# Designing an antibody Fv against a bacterial glutamyl-tRNA reductase dimerisation domain protein

The target is a bacterial tetrapyrrole biosynthesis glutamyl-tRNA reductase dimerisation domain-containing protein.

Target sequence: MSKLFFDQLLVLDEVEGEIKKIAKTREEKEELWGLVDEMVHHRVLGCVLDKLPRENHEEFLERFHAAPQDESLLDYLKEKIGDNIDELIRQEIGDLAFELLEDIRAEKK

Starting Fv, numbered sequentially along each chain: VH: QVQLVQSGAEVKKPGASVKVSCKASGYLFKYRTINWVRQATGQGLEWMGWMVPKNGFTGYAQKFQGRVTMTRNTSISTAYMELSSLRSEDTAVYYCARRALVRSGDHYYSKLVWGQGTTVTVSS VL: QSVLTQPPSVSAAPGQKVTISCSGSSSNFGSSYVYWYQQLPGTAPKLLIYSNSNRPSGIPDRFSGSKSGTSATLGITGLQTGDEADYYCGTSGGYYGYNFVFGGGTKLTVL

A model of the two together, with the target as the first chain:
């Protein structure tokens, strides 16, 4: 997984557990984590940009592209959106985790 | 089964716009990113961008920035790609694609699931 | 926008071996996983190799892949006339995992 400014909010333990069970090789494990990484990037950035005022999008995206791991980005988002952005991100990650676990279960059958 | 079914072939004049549709079935449409890729005759694959159906968030390849718009209607599980100010160089087959988790035997991996393609011809 | 570099064409006789190279930069290819696709005329691309070297079920073991640094190779042994196709390398999950980059394609002719 890429290191990101919201890593402290990630709760993916169940997804990790399922990937460990179903991946037969290191390469298969890394492939499945690549899918998770794509989902995390797209879903969380979409969630953030939905809530961030339009006038702040360009600055946020420039800072994110320059230093995506910079935890001060979360402070910036709290300032512009409000303190509940942590909870919104956690909820998005929970939804993503549930969806992926359901996909894995469907493929097992 | 995951399926992506695209709209039919289009013939357009230079300067016009085209809007290609991609109807999804077999999965929860709003939760999975749709990619658009095109291929001119005798040329390679060219990624155009992605769109997240849940909120409409997009990332466009720089070459198409300003000319492409990717949208969706989640109530009918359909993604759209609109390309404006068409030129003869935009003549291509346009594909939608999504990354899907798949199982084959005892192995799990991800792959792109492609639509059948939509031929767009731009000619005077 | 970055394009992975492939030779435009390769050829070999039936039964022979061919390799198809794919090279990129550290920014678009260095830490990314490579995929290989086969495209028969008039069809969408078909996955041959995922995650540098793995074959999906149904892909014969005469197709192989490898990647080292910014260079990747598709190997095909025991060439058959049905292997005539365009072959693309590509990557997903590169820079932040949300952009796709494709090679320009290689036309394989079996002579």

Every structure and binding outcome here is computed, and nothing has been measured.

## 1. VH Arg99Ser

What happens when a long, charged side chain in CDR-H3 shrinks to serine?

Result: The variant is predicted to bind far worse than the starting design, which remains the baseline. VH Arg99 forms salt bridges with target Glu31 and Glu38 and lies against Leu35. Serine has neither the charge nor the reach, which probably explains the loss, although its own contacts cannot be modelled reliably.

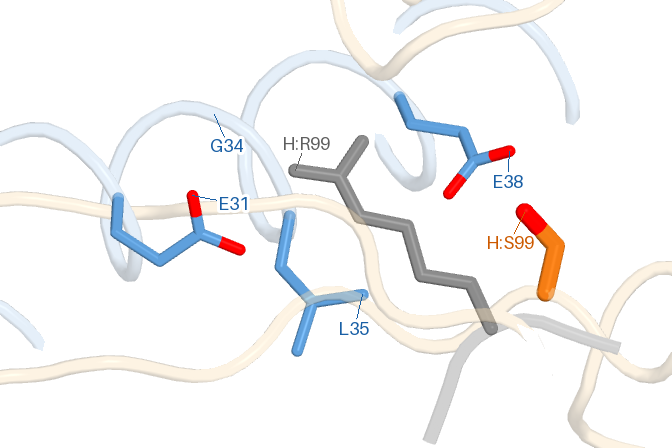
VH Arg99Ser is overlaid on the baseline pose, with the old side chain gray, the new one orange, and target Glu31, Gly34, Leu35 and Glu38 blue. Here and below, any dashes link polar atoms that lie close in one sampled model; only those that persist from model to model count as bonds in the text.

## 2. VH Arg99Tyr/Asp106Trp

How does CDR-H3 respond to exchanging two charged residues for aromatic ones?

Result: The pair is predicted to be severely damaging and is dropped. Tyrosine cannot reproduce the salt bridges of VH Arg99, while tryptophan adds bulk where VH Asp106 only grazes target Ile22 and Lys24. No dependable binding pose emerges, and either mutation could be responsible.

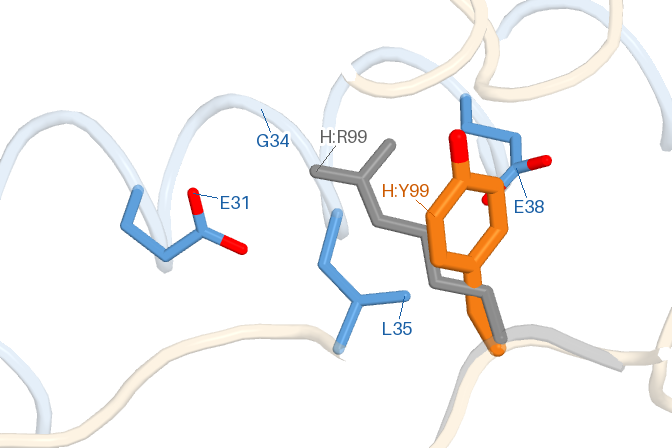
VH Arg99Tyr is overlaid on the baseline pose beside target Glu31, Leu35 and Glu38.

## 3. VL Tyr33Lys

What does a positive charge do at this CDR-L1 position?

Result: Lysine is predicted to be tolerated, with about the same binding, so the baseline stands. VL Tyr33 rests against target Glu30 and hydrogen-bonds to it, whereas lysine forms a salt bridge. The two ways of meeting this glutamate appear roughly equivalent.

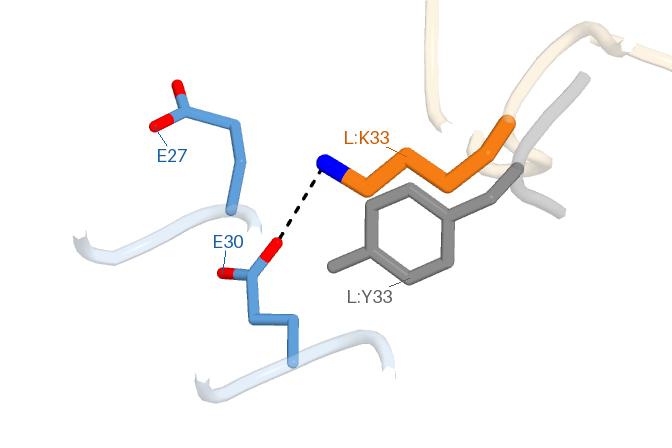
VL Tyr33Lys is shown with target Glu27 and Glu30.

## 4. VH Phe57Arg

What follows when arginine replaces an aromatic ring in CDR-H2?

Result: This variant comes out far behind in the prediction and is discarded. VH Phe57 covers target Gly46 and Leu49, a nonpolar patch of helix where glycine leaves room for a flat ring. A charged group would plausibly be costly to bury there, but the variant's placement is too uncertain to confirm this.

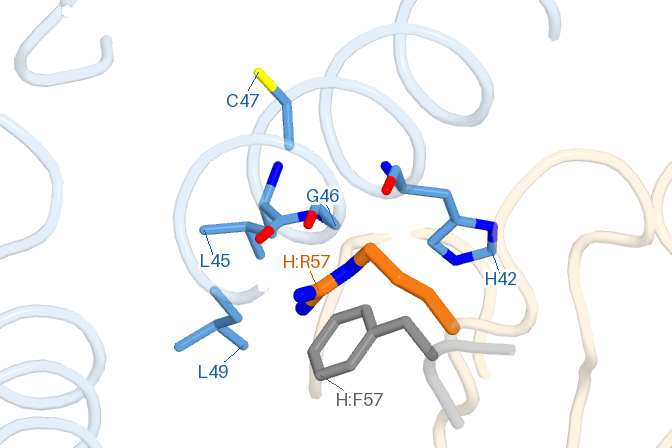
VH Phe57Arg is overlaid on the baseline pose near target Leu45, Gly46 and Leu49.

## 5. VH Ser110Thr

What is the effect of one extra methyl group in CDR-H3?

Result: Threonine is predicted to be advantageous and enters the baseline. It keeps serine's backbone and side-chain hydrogen bonds to target Glu31 and its contact with Leu35, and adds packing against Glu31. The closer fit may account for the gain, even though VH Lys54 loses its salt bridge to target Asp95.

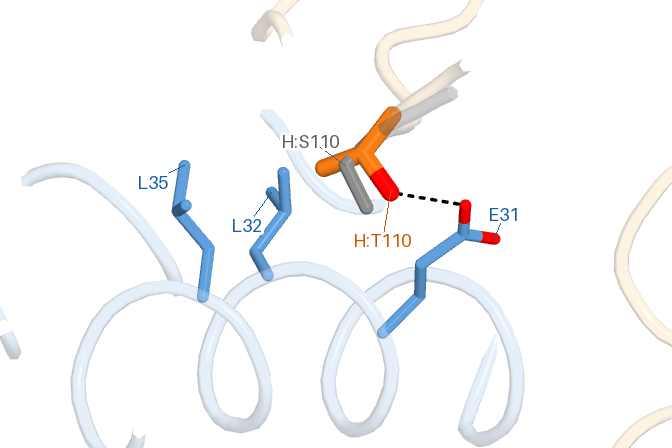
VH Ser110Thr is shown with target Glu31, Leu32 and Leu35.

## 6. VH Asn55His

How does histidine compare with asparagine in CDR-H2?

Result: The variant is predicted to bind better and becomes the baseline. VH Asn55 touches target Gly46 and hydrogen-bonds to its backbone. Histidine instead lies against Gly46 and Cys47 and hydrogen-bonds to target Glu92, so its ring may help by combining packing with a polar contact. Elsewhere, VH Lys54 regains its salt bridge to target Asp95, and VH Thr110 loses its packing against target Glu31.

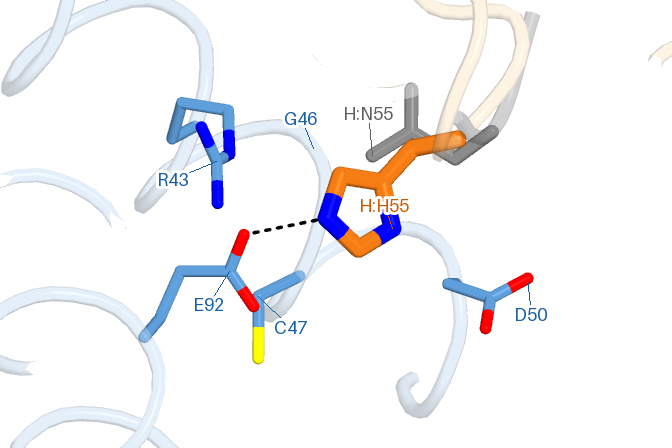
VH Asn55His appears among target Arg43, Gly46, Cys47, Asp50 and Glu92.

## 7. VH Arg103Lys/VL Ser51Arg

What comes of shortening a basic residue in CDR-H3 while adding another in CDR-L2?

Result: The pair comes out behind in the prediction, and neither mutation is kept. VH Lys103 retains most of arginine's contacts but loses the hydrogen bond to the backbone of target Glu107. VL Arg51 trades serine's hydrogen bond to target Glu31 for a salt bridge and also reaches Glu27 and Glu28. Meanwhile, VH Leu101 loses contact with target Leu32, Leu35 and Glu107. That lost packing may outweigh the new charge pair, though neither mutation can be blamed separately.

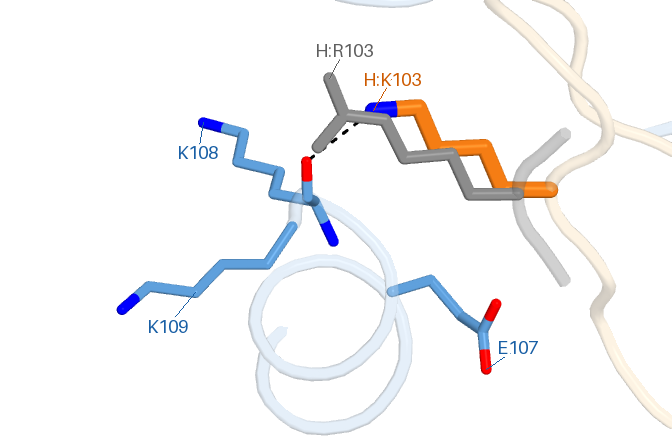
VH Arg103Lys is shown with target Glu107, Lys108 and Lys109.

## 8. VH Asp106Trp

How does this CDR-H3 tryptophan fare with VH Arg99 left in place?

Result: It is predicted to bind far worse, so aspartate stays. VH Asp106 only brushes target Ile22 and Lys24, so lost contacts do not explain the drop, and the variant yields no trustworthy pose. The large ring may crowd the target or reshape the loop. Since it is damaging alone, variant 2 gives no separate verdict on VH Arg99Tyr.

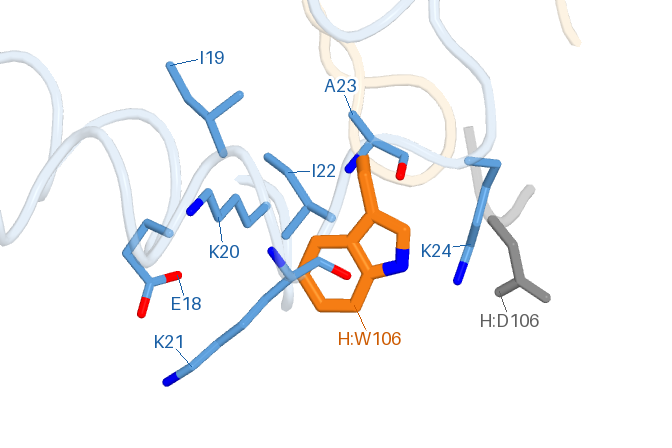
VH Asp106Trp is overlaid on the baseline pose beside the target stretch from Glu18 to Lys24.

## 9. VH Asp106Asn

What if the same position keeps its size and loses its charge?

Result: Asparagine comes out level in the prediction and is not adopted. Like aspartate, it scarcely meets target Ile22 and Lys24. New packing and hydrogen bonding between VL Tyr96 and target His65 bring no clear benefit. The negative charge seems dispensable, which points to bulk or shape as tryptophan's problem.

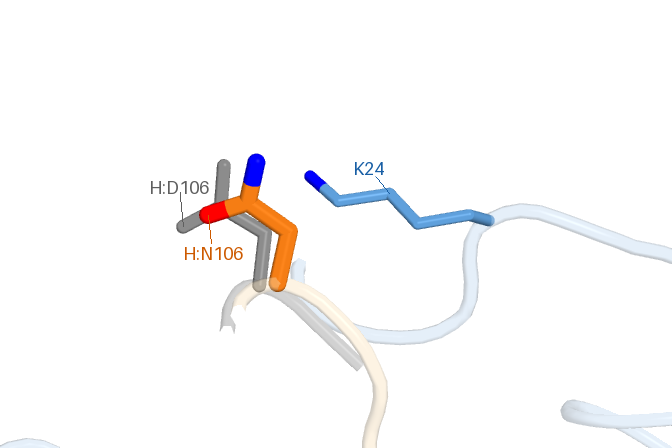
VH Asp106Asn is shown with target Lys24.

## 10. VL Gly97Phe

What happens when a glycine in CDR-L3 acquires an aromatic side chain?

Result: The variant comes out ahead in the prediction and is carried forward. Glycine makes no consistent contact, whereas phenylalanine settles against target Leu45 and His65 while its backbone hydrogen-bonds to target His42. The gain probably comes from engaging surface that glycine cannot cover.

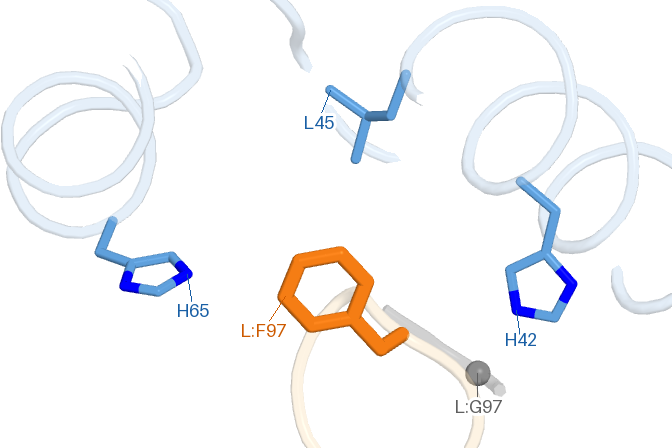
VL Gly97Phe is shown with target His42, Leu45 and His65, with the earlier binder overlaid on the new pose.

## 11. VH Tyr31Thr/VL Tyr33Phe

What is the effect of replacing a tyrosine in both CDR-H1 and CDR-L1?

Result: Together the mutations are predicted to be advantageous, and both join the baseline. VH Thr31 still touches target Glu99 but gives up tyrosine's packing and backbone hydrogen bond with Arg43. VL Phe33 loses the hydrogen bond to target Glu30 and lies against Glu30 and Glu31. Elsewhere, VH His55 gains packing and a hydrogen bond with target Asp50, and VH Thr110 again presses against target Glu31. These adjustments may underlie the gain, but this variant alone cannot assign the credit.

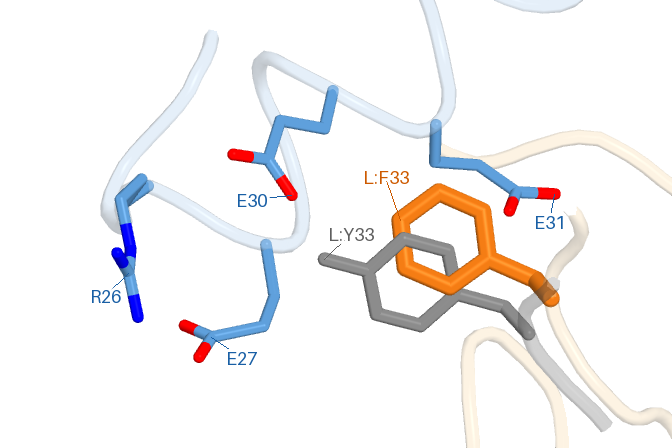
VL Tyr33Phe appears beside target Arg26, Glu27, Glu30 and Glu31.

## 12. VH Leu101Lys

How does lysine compare with leucine in CDR-H3?

Result: The mutation is predicted to be severely damaging and is left out. VH Leu101 nestles among target Leu32, Leu35, Ile104 and Glu107. Lysine gains a salt bridge to Glu107 but loses Leu35 and Ile104, while VH Arg103 and VH Tyr108 lose contacts with target Glu107. This largely hydrophobic site apparently needs a nonpolar partner, and new CDR-H1 contacts with target Glu99 do not compensate.

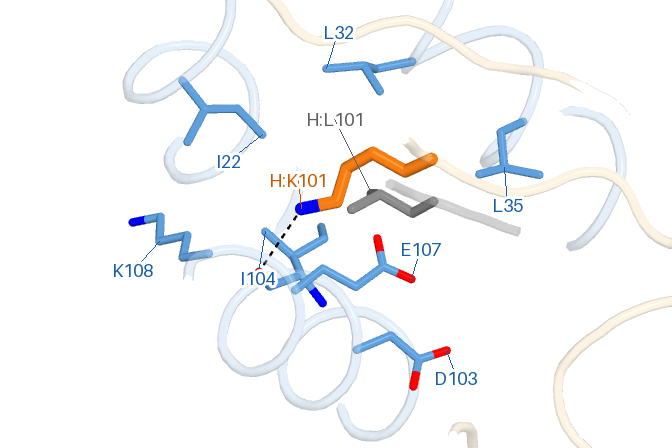
VH Leu101Lys is shown among target Leu32, Leu35, Ile104 and Glu107.

## 13. VH Leu28Arg

What about exchanging a leucine for a basic residue in CDR-H1?

Result: Arginine is predicted to be tolerated without clear gain, so leucine remains. VH Leu28 has no persistent contact with the target. Arginine forms a salt bridge with target Glu102, while VH His55 loses its packing against target Asp50. A charge pair at the rim may be worth little because water competes for both partners.

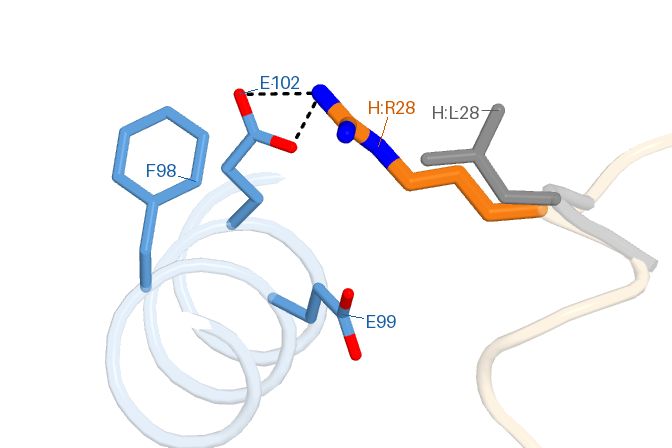
VH Leu28Arg is shown with target Phe98, Glu99 and Glu102.

## 14. VL Phe33Tyr

What changes when this CDR-L1 ring regains its hydroxyl?

Result: The variant is predicted to bind about as well as the baseline, which keeps phenylalanine. Tyrosine restores the hydrogen bond to target Glu30 and gives up contact with Glu31. Because this reversal is neutral, the gain in variant 11 most likely comes from VH Tyr31Thr.

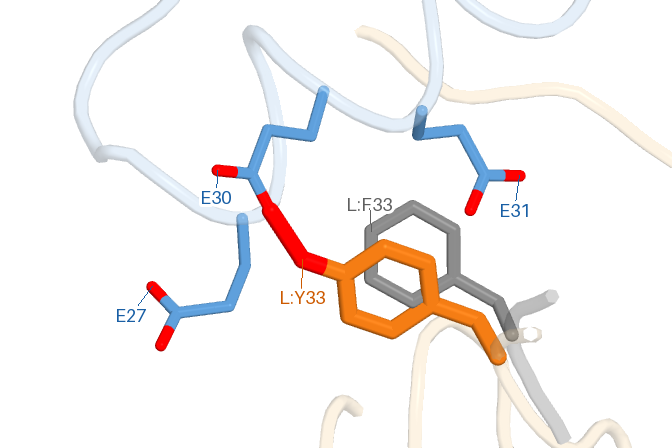
VL Phe33Tyr appears beside target Glu27, Glu30 and Glu31.

## What does this target want from a binder?

The best design overall carries VH Tyr31Thr/Asn55His/Ser110Thr and VL Tyr33Phe/Gly97Phe, and is predicted to bind far better than the start.

Final sequence: VH: QVQLVQSGAEVKKPGASVKVSCKASGYLFKTRTINWVRQATGQGLEWMGWMVPKHGFTGYAQKFQGRVTMTRNTSISTAYMELSSLRSEDTAVYYCARRALVRSGDHYYTKLVWGQGTTVTVSS VL: QSVLTQPPSVSAAPGQKVTISCSGSSSNFGSSFVYWYQQLPGTAPKLLIYSNSNRPSGIPDRFSGSKSGTSATLGITGLQTGDEADYYCGTSGGYYFYNFVFGGGTKLTVL

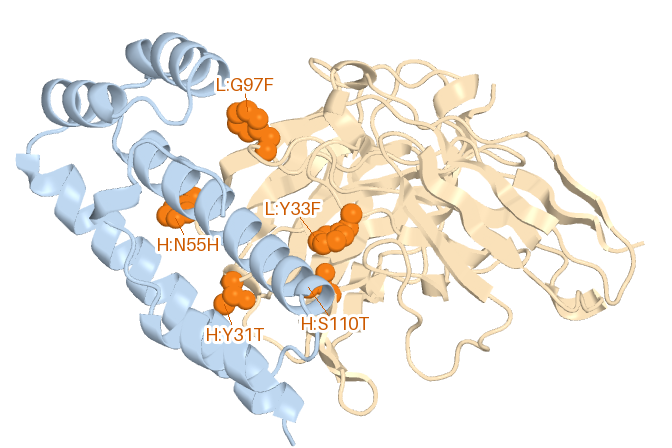
The final complex shows the target in pale blue and the binder in pale orange, with side chains that differ from the start as orange spheres.

In CDR-H3, the predictions favor arginine at VH 99, paired with target Glu38 in the final model, and nonpolar leucine at VH 101, against target Leu32, Leu35 and Ile104. Threonine at VH 110 joins VL Tyr35 and VL Ser51 in hydrogen-bonding to target Glu31.

Around target His42 and Gly46, they favor an aromatic ring at VH 57, histidine at VH 55 and phenylalanine at VL 97, whose ring ends up against target Phe64. VH Thr33, Trp50 and Val52 also meet target His42, although no variant tests them. At VH 31, threonine appears preferable to tyrosine.

VL 33 accepts tyrosine, phenylalanine or lysine, and VH 28 accepts leucine or arginine. The predictions disfavor serine at VH 99, a positive charge at VH 57 or VH 101, tryptophan at VH 106, and the pair VH Arg103Lys/VL Ser51Arg. Although the target surface is rich in acidic residues, no variant that adds a basic residue comes out ahead. The predictions instead favor keeping the existing anchors and refining the packing and hydrogen bonds around them.